The starting design is a helical minibinder of 91 residues, set against a bacterial pyrimidine/purine nucleoside phosphorylase. Every structure and binding effect described here is a model prediction, and experiments might show something different.

Target sequence: MDFTNATIIKKANVYFDGKVSSRTVVLPSGERKTLGFMMPGEYVFGTDAPELMELLAGQAEVRLKEEDPPKTYREGDTFSVPGKSSYSIRAITCLDYCCSYL

Starting design: GVLSDSQREQMLQFFRSAMYIVLRKNGLSGSEASELEEKFKNIPKNLSAQEMYNRMVKEFKKQFGKLFDKEFDKELKKEFKEFKKYLKRQQ

Predicted complex (target, then binder):
Amino acid sequence: MDFTNATIIKKANVYFDGKVSSRTVVLPSGERKTLGFMMPGEYVFGTDAPELMELLAGQAEVRLKEEDPPKTYREGDTFSVPGKSSYSIRAITCLDYCCSYL
Amino acid sequence: GVLSDSQREQMLQFFRSAMYIVLRKNGLSGSEASELEEKFKNIPKNLSAQEMYNRMVKEFKKQFGKLFDKEFDKELKKEFKEFKKYLKRQQ
Repeated sequence: MDFTNATIIKKANVYFDGKVSSRTVVLPSGERKTLGFMMPGEYVFGTDAPELMELLAGQAEVRLKEEDPPKTYREGDTFSVPGKSSYSIRAITCLDYCCSYL
Repeated sequence: GVLSDSQREQMLQFFRSAMYIVLRKNGLSGSEASELEEKFKNIPKNLSAQEMYNRMVKEFKKQFGKLFDKEFDKELKKEFKEFKKYLKRQQ
């Protein structure tokens, strides 16, 4: 589902030597999201607010805790991360994603 | 040279990732990260990559000294060398 009447923050968020990038979008409600892209690779992200990750394209393996077995997610799947936590993600392919900050 | 605002933000993300790797290996949460993240944001602007790295390592060691062992230090230095090469290509 596309966003309408959103504010798009022009400066990109860039991580991991350019392998991950995103743009911040603010909806009329004040809700924030980032629309992002990841090259294949392994990444660790911390969270402040709780997050809902939606994979728009590609395939990934995710661990919420270091000791967890990885879970596979693909196009159309979502996963949630608690606030003040972290996750690791292995982008098996390039990923296109939307992250919602709850 | 002196880091741009965008390069400074990328330095912060570099260290944030390293911090969460240590926390996860030790079963710790992002709650332990908040104080260090504030200290990182207070590091002066107008520093080179090396100067900022040295200050961030100092703060990291103060907060997590028991967890900042010699193996982690060695790997962090190695990763930082590659990160510096990446930053140079952005000029």

The binder lays its first helix across the target's strands and adjoining loops. Along that helix, Q10, Q13 and S17 rest against target V14, Y15 and F16 respectively, Y20 covers target G46 and S86, and I21 meets target V44. Binder R24 reaches a polar site around target E66. From the second helix, G30 forms a backbone-to-backbone hydrogen bond with target K84, and from the fourth, Y86 leans on the target loop at D17 and G18.

The first variant, S17G, is predicted to weaken binding sharply. The binder's serine lies against target F16, whereas with glycine the model cannot place the binder with confidence. Glycine gives up that side-chain contact and also tends to destabilize helices, and either effect could matter in the middle of the main binding helix.

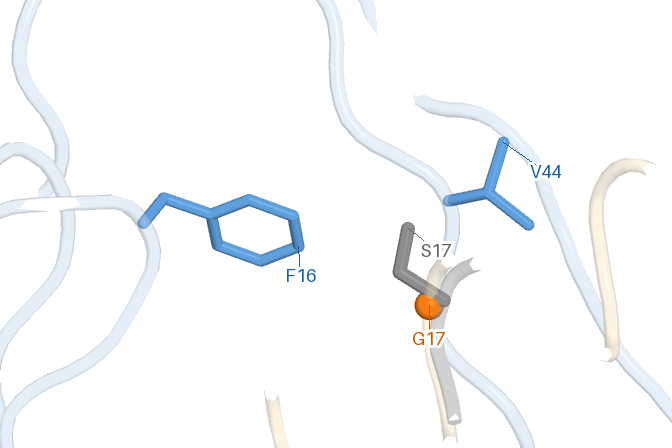
S17G is shown near target F16 and V44, with the old side chain gray, the new one orange and target residues blue, as in all the close-ups. In every panel, a dashed line is a polar contact in that particular model; a bond that most other predictions lack is treated as absent in the text.

Y86K, in the fourth helix, is also predicted to weaken binding greatly. The tyrosine touches target D17 and G18 and hydrogen-bonds to the G18 backbone. Lysine might seem a natural partner for an aspartate, but no reliable binding arrangement emerges. A flexible, charged chain is probably a poor substitute for a broad ring against this loop.

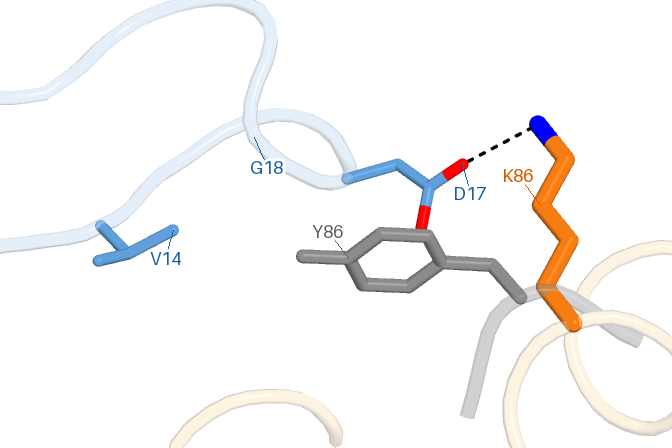
Y86K is shown with target V14, D17 and G18.

With R24W, predicted binding becomes much weaker. The binder's arginine forms a salt bridge with target E66, hydrogen-bonds to the backbones of R63, L64 and S86 and to the S86 and S88 side chains, and lies against S86 and Y87. The tryptophan variant has no dependable pose. Its indole is uncharged and has little hydrogen-bonding capacity, so it presumably cannot satisfy a site so rich in oxygen atoms.

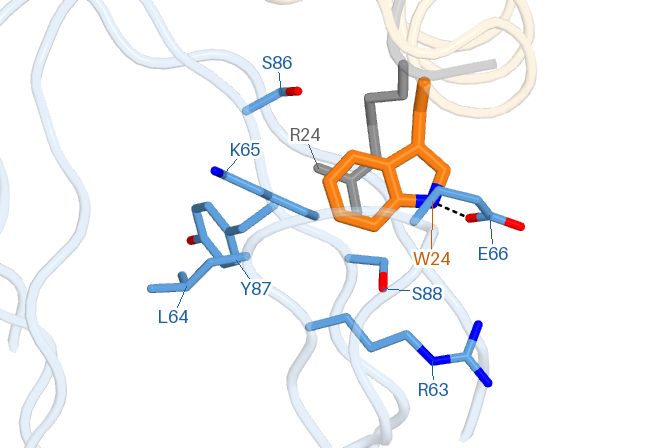
R24W is shown with target R63 to E66 and S86 to S88.

Q10L, near the start of the first helix, brings a large predicted loss of binding. Glutamine contacts target V14, which might suggest that a hydrophobic residue would fit, yet leucine leaves the binder's placement uncertain. The polar amide may matter beside this strand, although the starting contact alone does not explain the loss.

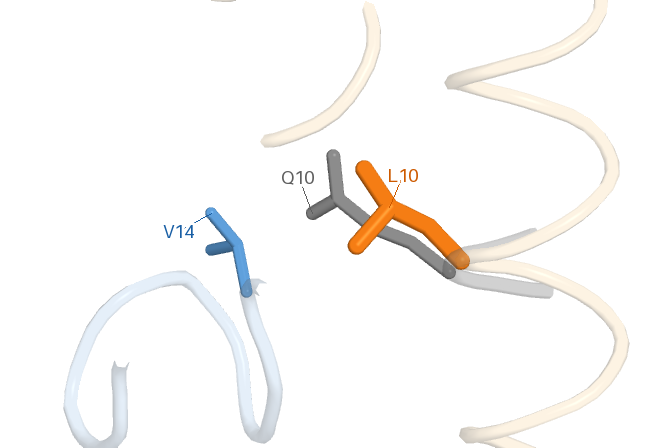
Q10L is shown beside target V14.

R24Y is predicted to weaken binding severely as well. Tyrosine offers a hydroxyl but no salt bridge to target E66, and the model again finds no convincing complex. Taken together, the two aromatic replacements suggest that this site needs arginine's charge and spread of hydrogen-bond donors more than it needs bulk.

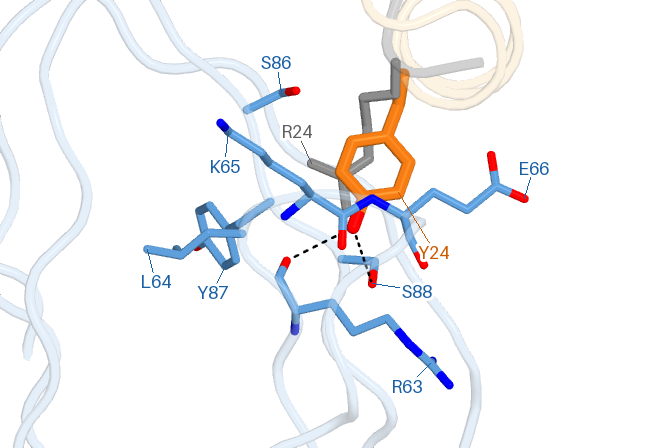
R24Y is shown among target R63 to E66 and S86 to S88.

For K25R+F83N, the prediction is far weaker binding. Binder K25, in the first helix, only grazes target E66, and F83, in the fourth, only grazes target D17. Such light contacts do not account for the variant's lack of a clear pose. Losing phenylalanine might disturb the binder's own packing, but the effects of the two mutations cannot be separated.

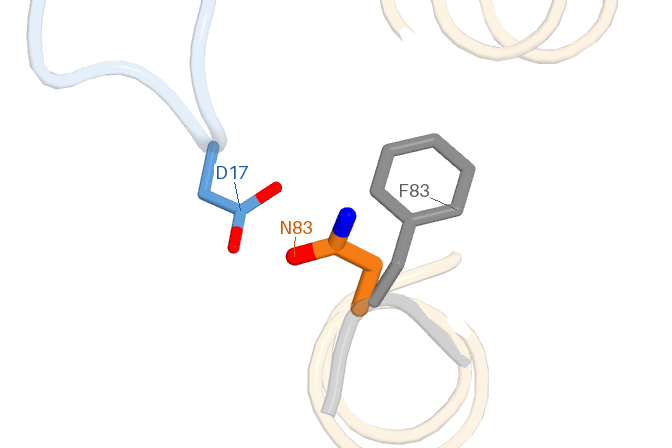
F83N is shown near target D17, with the variant laid onto the earlier design's pose.

S34L+Y86L is likewise expected to weaken binding substantially. Binder S34, in the second helix, has only a marginal contact with target K84, while leucine at 86 removes the ring and hydroxyl that meet the target's D17 and G18 loop. No trustworthy pose results. This agrees with Y86K in suggesting that the tyrosine is useful, though S34L may share the blame.

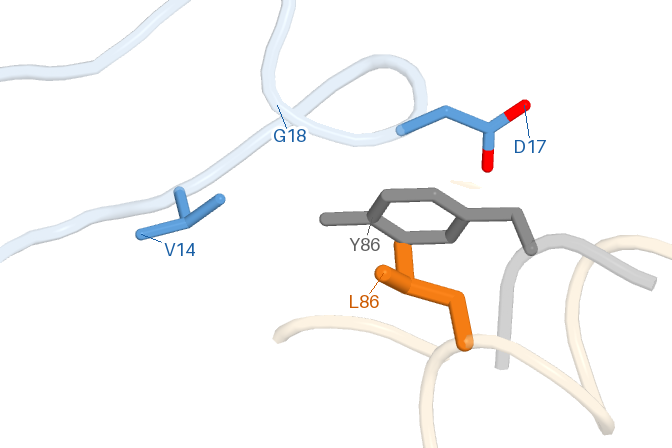
Y86L is shown with target V14, D17 and G18.

Y20W is predicted to strengthen binding. Tryptophan keeps tyrosine's contacts with target G46 and S86 and extends to S85. Glycine and serine leave a strand's surface exposed, so a wider ring can plausibly cover more of it. Elsewhere, binder S17 gains a hydrogen bond to the target V44 backbone, and R24 loses its bond to the target S86 backbone. This variant becomes the best design so far, and the next mutations are made on it.

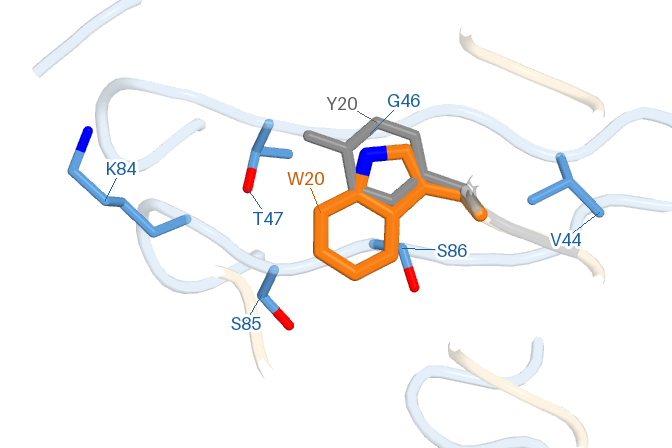
Y20W is shown with target V44, G46, T47 and K84 to S86.

Adding Q10N weakens predicted binding drastically. Asparagine keeps the amide but is one carbon shorter than glutamine, and the modelled complex is no longer well defined. In this design, the shorter side chain may not reach far enough to hold the contact with target V14.

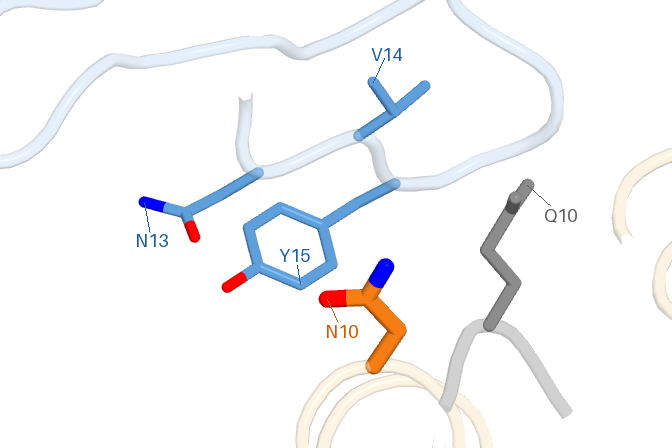
Q10N is shown with target N13, V14 and Y15.

S17N is predicted to strengthen binding greatly. Serine touches target F16 and hydrogen-bonds to the V44 backbone, while asparagine touches both F16 and F45 and bonds to the G46 backbone instead. The pose shifts: binder Q13 also gains a hydrogen bond to the G46 backbone, and binder R16 comes to lie against target G46 and T47. In exchange, the packing of binder Q10 with target V14, R24 with target S86, and Y86 with target D17 is lost.

The likely lesson is that a somewhat longer polar side chain can both meet the aromatic residues and engage the strand backbone, where glycine could do neither. The best design so far now carries Y20W+S17N.

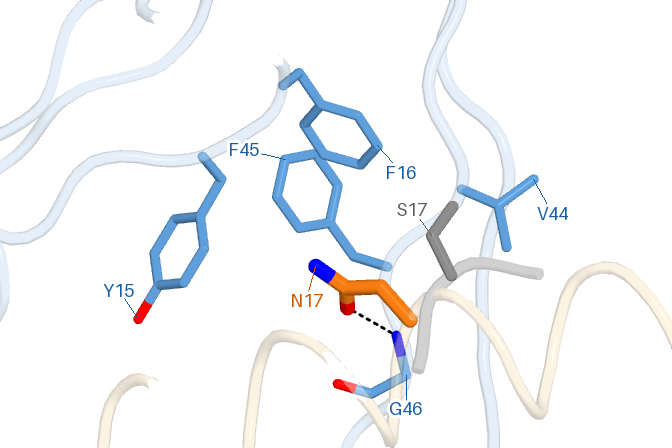
S17N is shown with target Y15, F16 and V44 to G46.

On this new background, W20V causes a steep fall in predicted binding. The binder's tryptophan now hydrogen-bonds to the target S85 backbone as well as covering G46, S85 and S86. With valine, the model settles on no credible pose. The small, branched side chain probably cannot span this patch, and it has no hydrogen-bond donor.

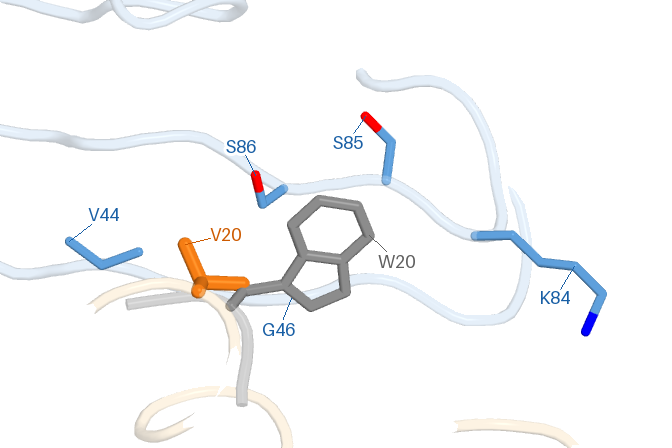
W20V is shown with target V44, G46 and K84 to S86.

F15M+W20Y is predicted to weaken binding by a wide margin. Binder position 15 makes no lasting target contact with either residue. Tyrosine at 20 still meets target G46 and S86 but loses S85, including the hydrogen bond. The pose shifts, and binder Q13 loses its bond to target G46, R16 its contact with T47, and N17 its contact with F45.

There are gains too: binder R24 touches target K65 and bonds to the S86 backbone, and G30 bonds to the K84 backbone. These apparently do not compensate. The result fits the earlier preference for tryptophan, although F15M could contribute through the binder's fold.

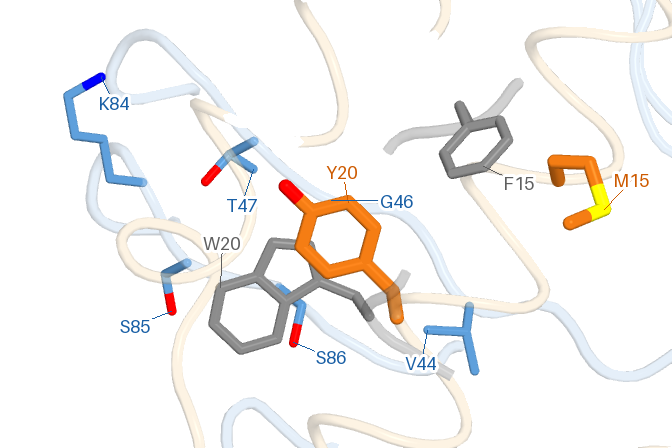
W20Y, from the F15M+W20Y variant, is shown with target V44, G46, T47 and K84 to S86.

R16Y, too, is predicted to make binding much weaker. The binder's arginine lies along target G46 and T47, and tyrosine leaves the docking unresolved. A rigid ring may fit this surface less readily than a flexible chain. Arginine's charge might also suit the nearby target D48, though no salt bridge between them is seen.

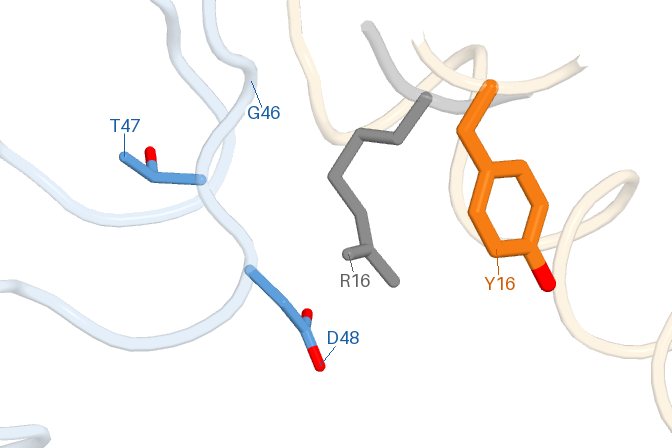
R16Y is shown with target G46, T47 and D48.

The model predicts a major weakening of binding for Q13L. The binder's glutamine rests against target Y15 and hydrogen-bonds to the G46 backbone. Leucine could in principle offer the packing but not the bond, and the variant cannot be positioned reliably. This suggests that the amide helps fasten the helix to the strand.

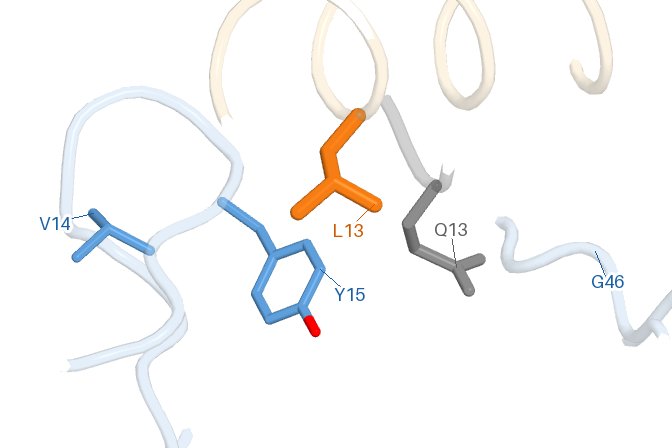
Q13L is shown with target V14, Y15 and G46.

Q10N+I21M is predicted to strengthen binding. By this stage, binder Q10 touches target N13 and hydrogen-bonds to the V14 backbone, and asparagine preserves both interactions. Methionine at 21 contacts target V44, just as isoleucine does, so the contacts do not explain the gain.

Q10N was very unfavorable earlier. The pose that came with S17N may bring the target within reach of the shorter amide, or the flexible methionine may fit better against V44. Neither mutation is tested alone on this background, so the credit belongs to the pair, and both are carried forward.

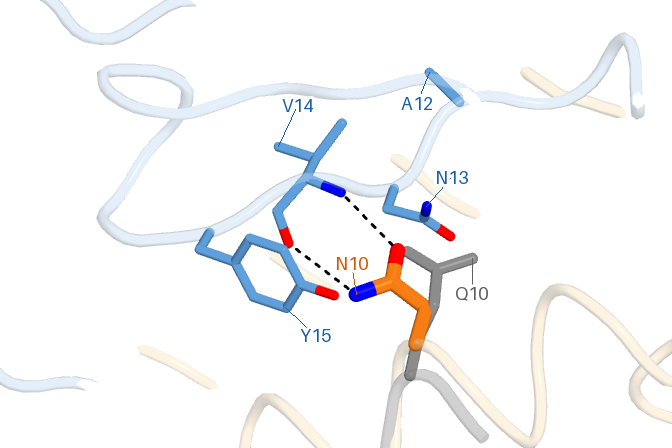
Q10N, from the Q10N+I21M variant, is shown with target A12 to Y15.

S6Y+I43L is predicted to weaken binding considerably. Binder S6, early in the first helix, skims target I9, K11 and N13, while tyrosine makes a firmer contact with I9. Position 43, in a binder loop, has no persistent target contact before or after.

Binder N10 gains a hydrogen bond to target Y15, and E82 gains a contact with target D17. However, the bonds from binder N10, R24 and Q90 to the backbones of target V14, R63 and A12, respectively, all disappear. The bulky tyrosine may nudge the binder out of its best alignment, but an effect of I43L cannot be excluded.

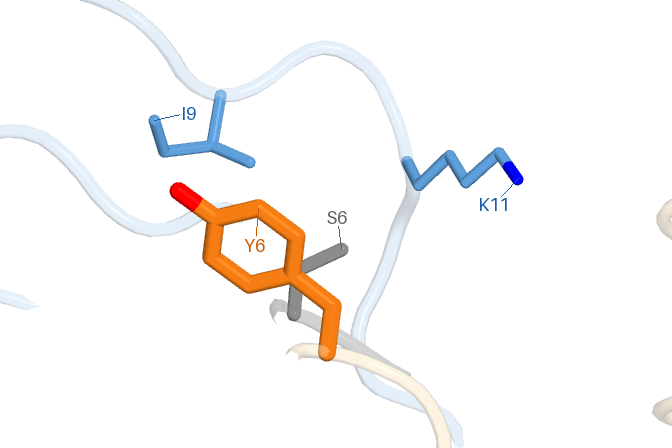
S6Y, from the S6Y+I43L variant, is shown with target I9 and K11.

The best design overall carries Q10N+S17N+Y20W+I21M. It has a confidently modelled interface and is predicted to bind much more strongly than the starting design.

Final design: GVLSDSQRENMLQFFRNAMWMVLRKNGLSGSEASELEEKFKNIPKNLSAQEMYNRMVKEFKKQFGKLFDKEFDKELKKEFKEFKKYLKRQQ

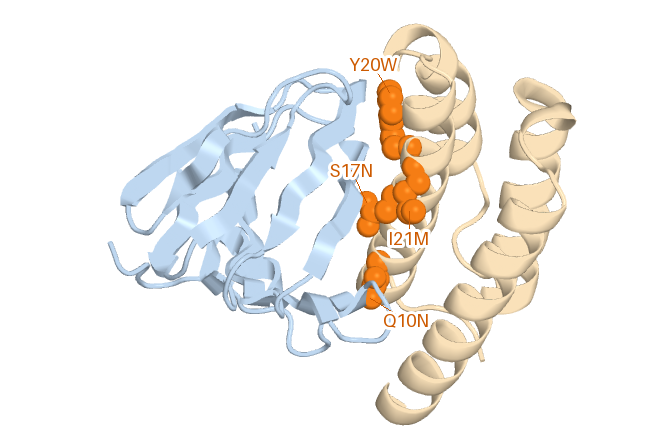
The whole final complex is shown with the target pale blue, the binder pale orange and the side chains that differ from the start as orange spheres.

For this target, the predictions favor a helix that combines packing with hydrogen bonds to exposed backbone. Amides suit binder positions 10, 13 and 17, with N10 bonding to target V14, and Q13 and N17 to target G46. The best length at position 10 appears to depend on the surrounding design. Position 20 favors tryptophan over target G46, S85 and S86, and position 21 accommodates a hydrophobic side chain against V44. Arginine is favored at 16, along target G46 and T47, and at 24, where it pairs with target E66 and bonds to the surrounding oxygens.

Around this core, binder Y86 is worth keeping and ends up against target V14, while Q90 contacts target K11 and bonds to the A12 backbone. Binder E38 and K41 form salt bridges with target K84 and D48, respectively, though like charges also lie close by and neither position is tested.

The predictions argue against leucine in place of the amides at 10 and 13, glycine at 17, a smaller side chain at 20, aromatic replacements for either arginine, and lysine at 86. They also give little support to added bulk at the rim when it comes at the cost of hydrogen bonds to the target's backbone.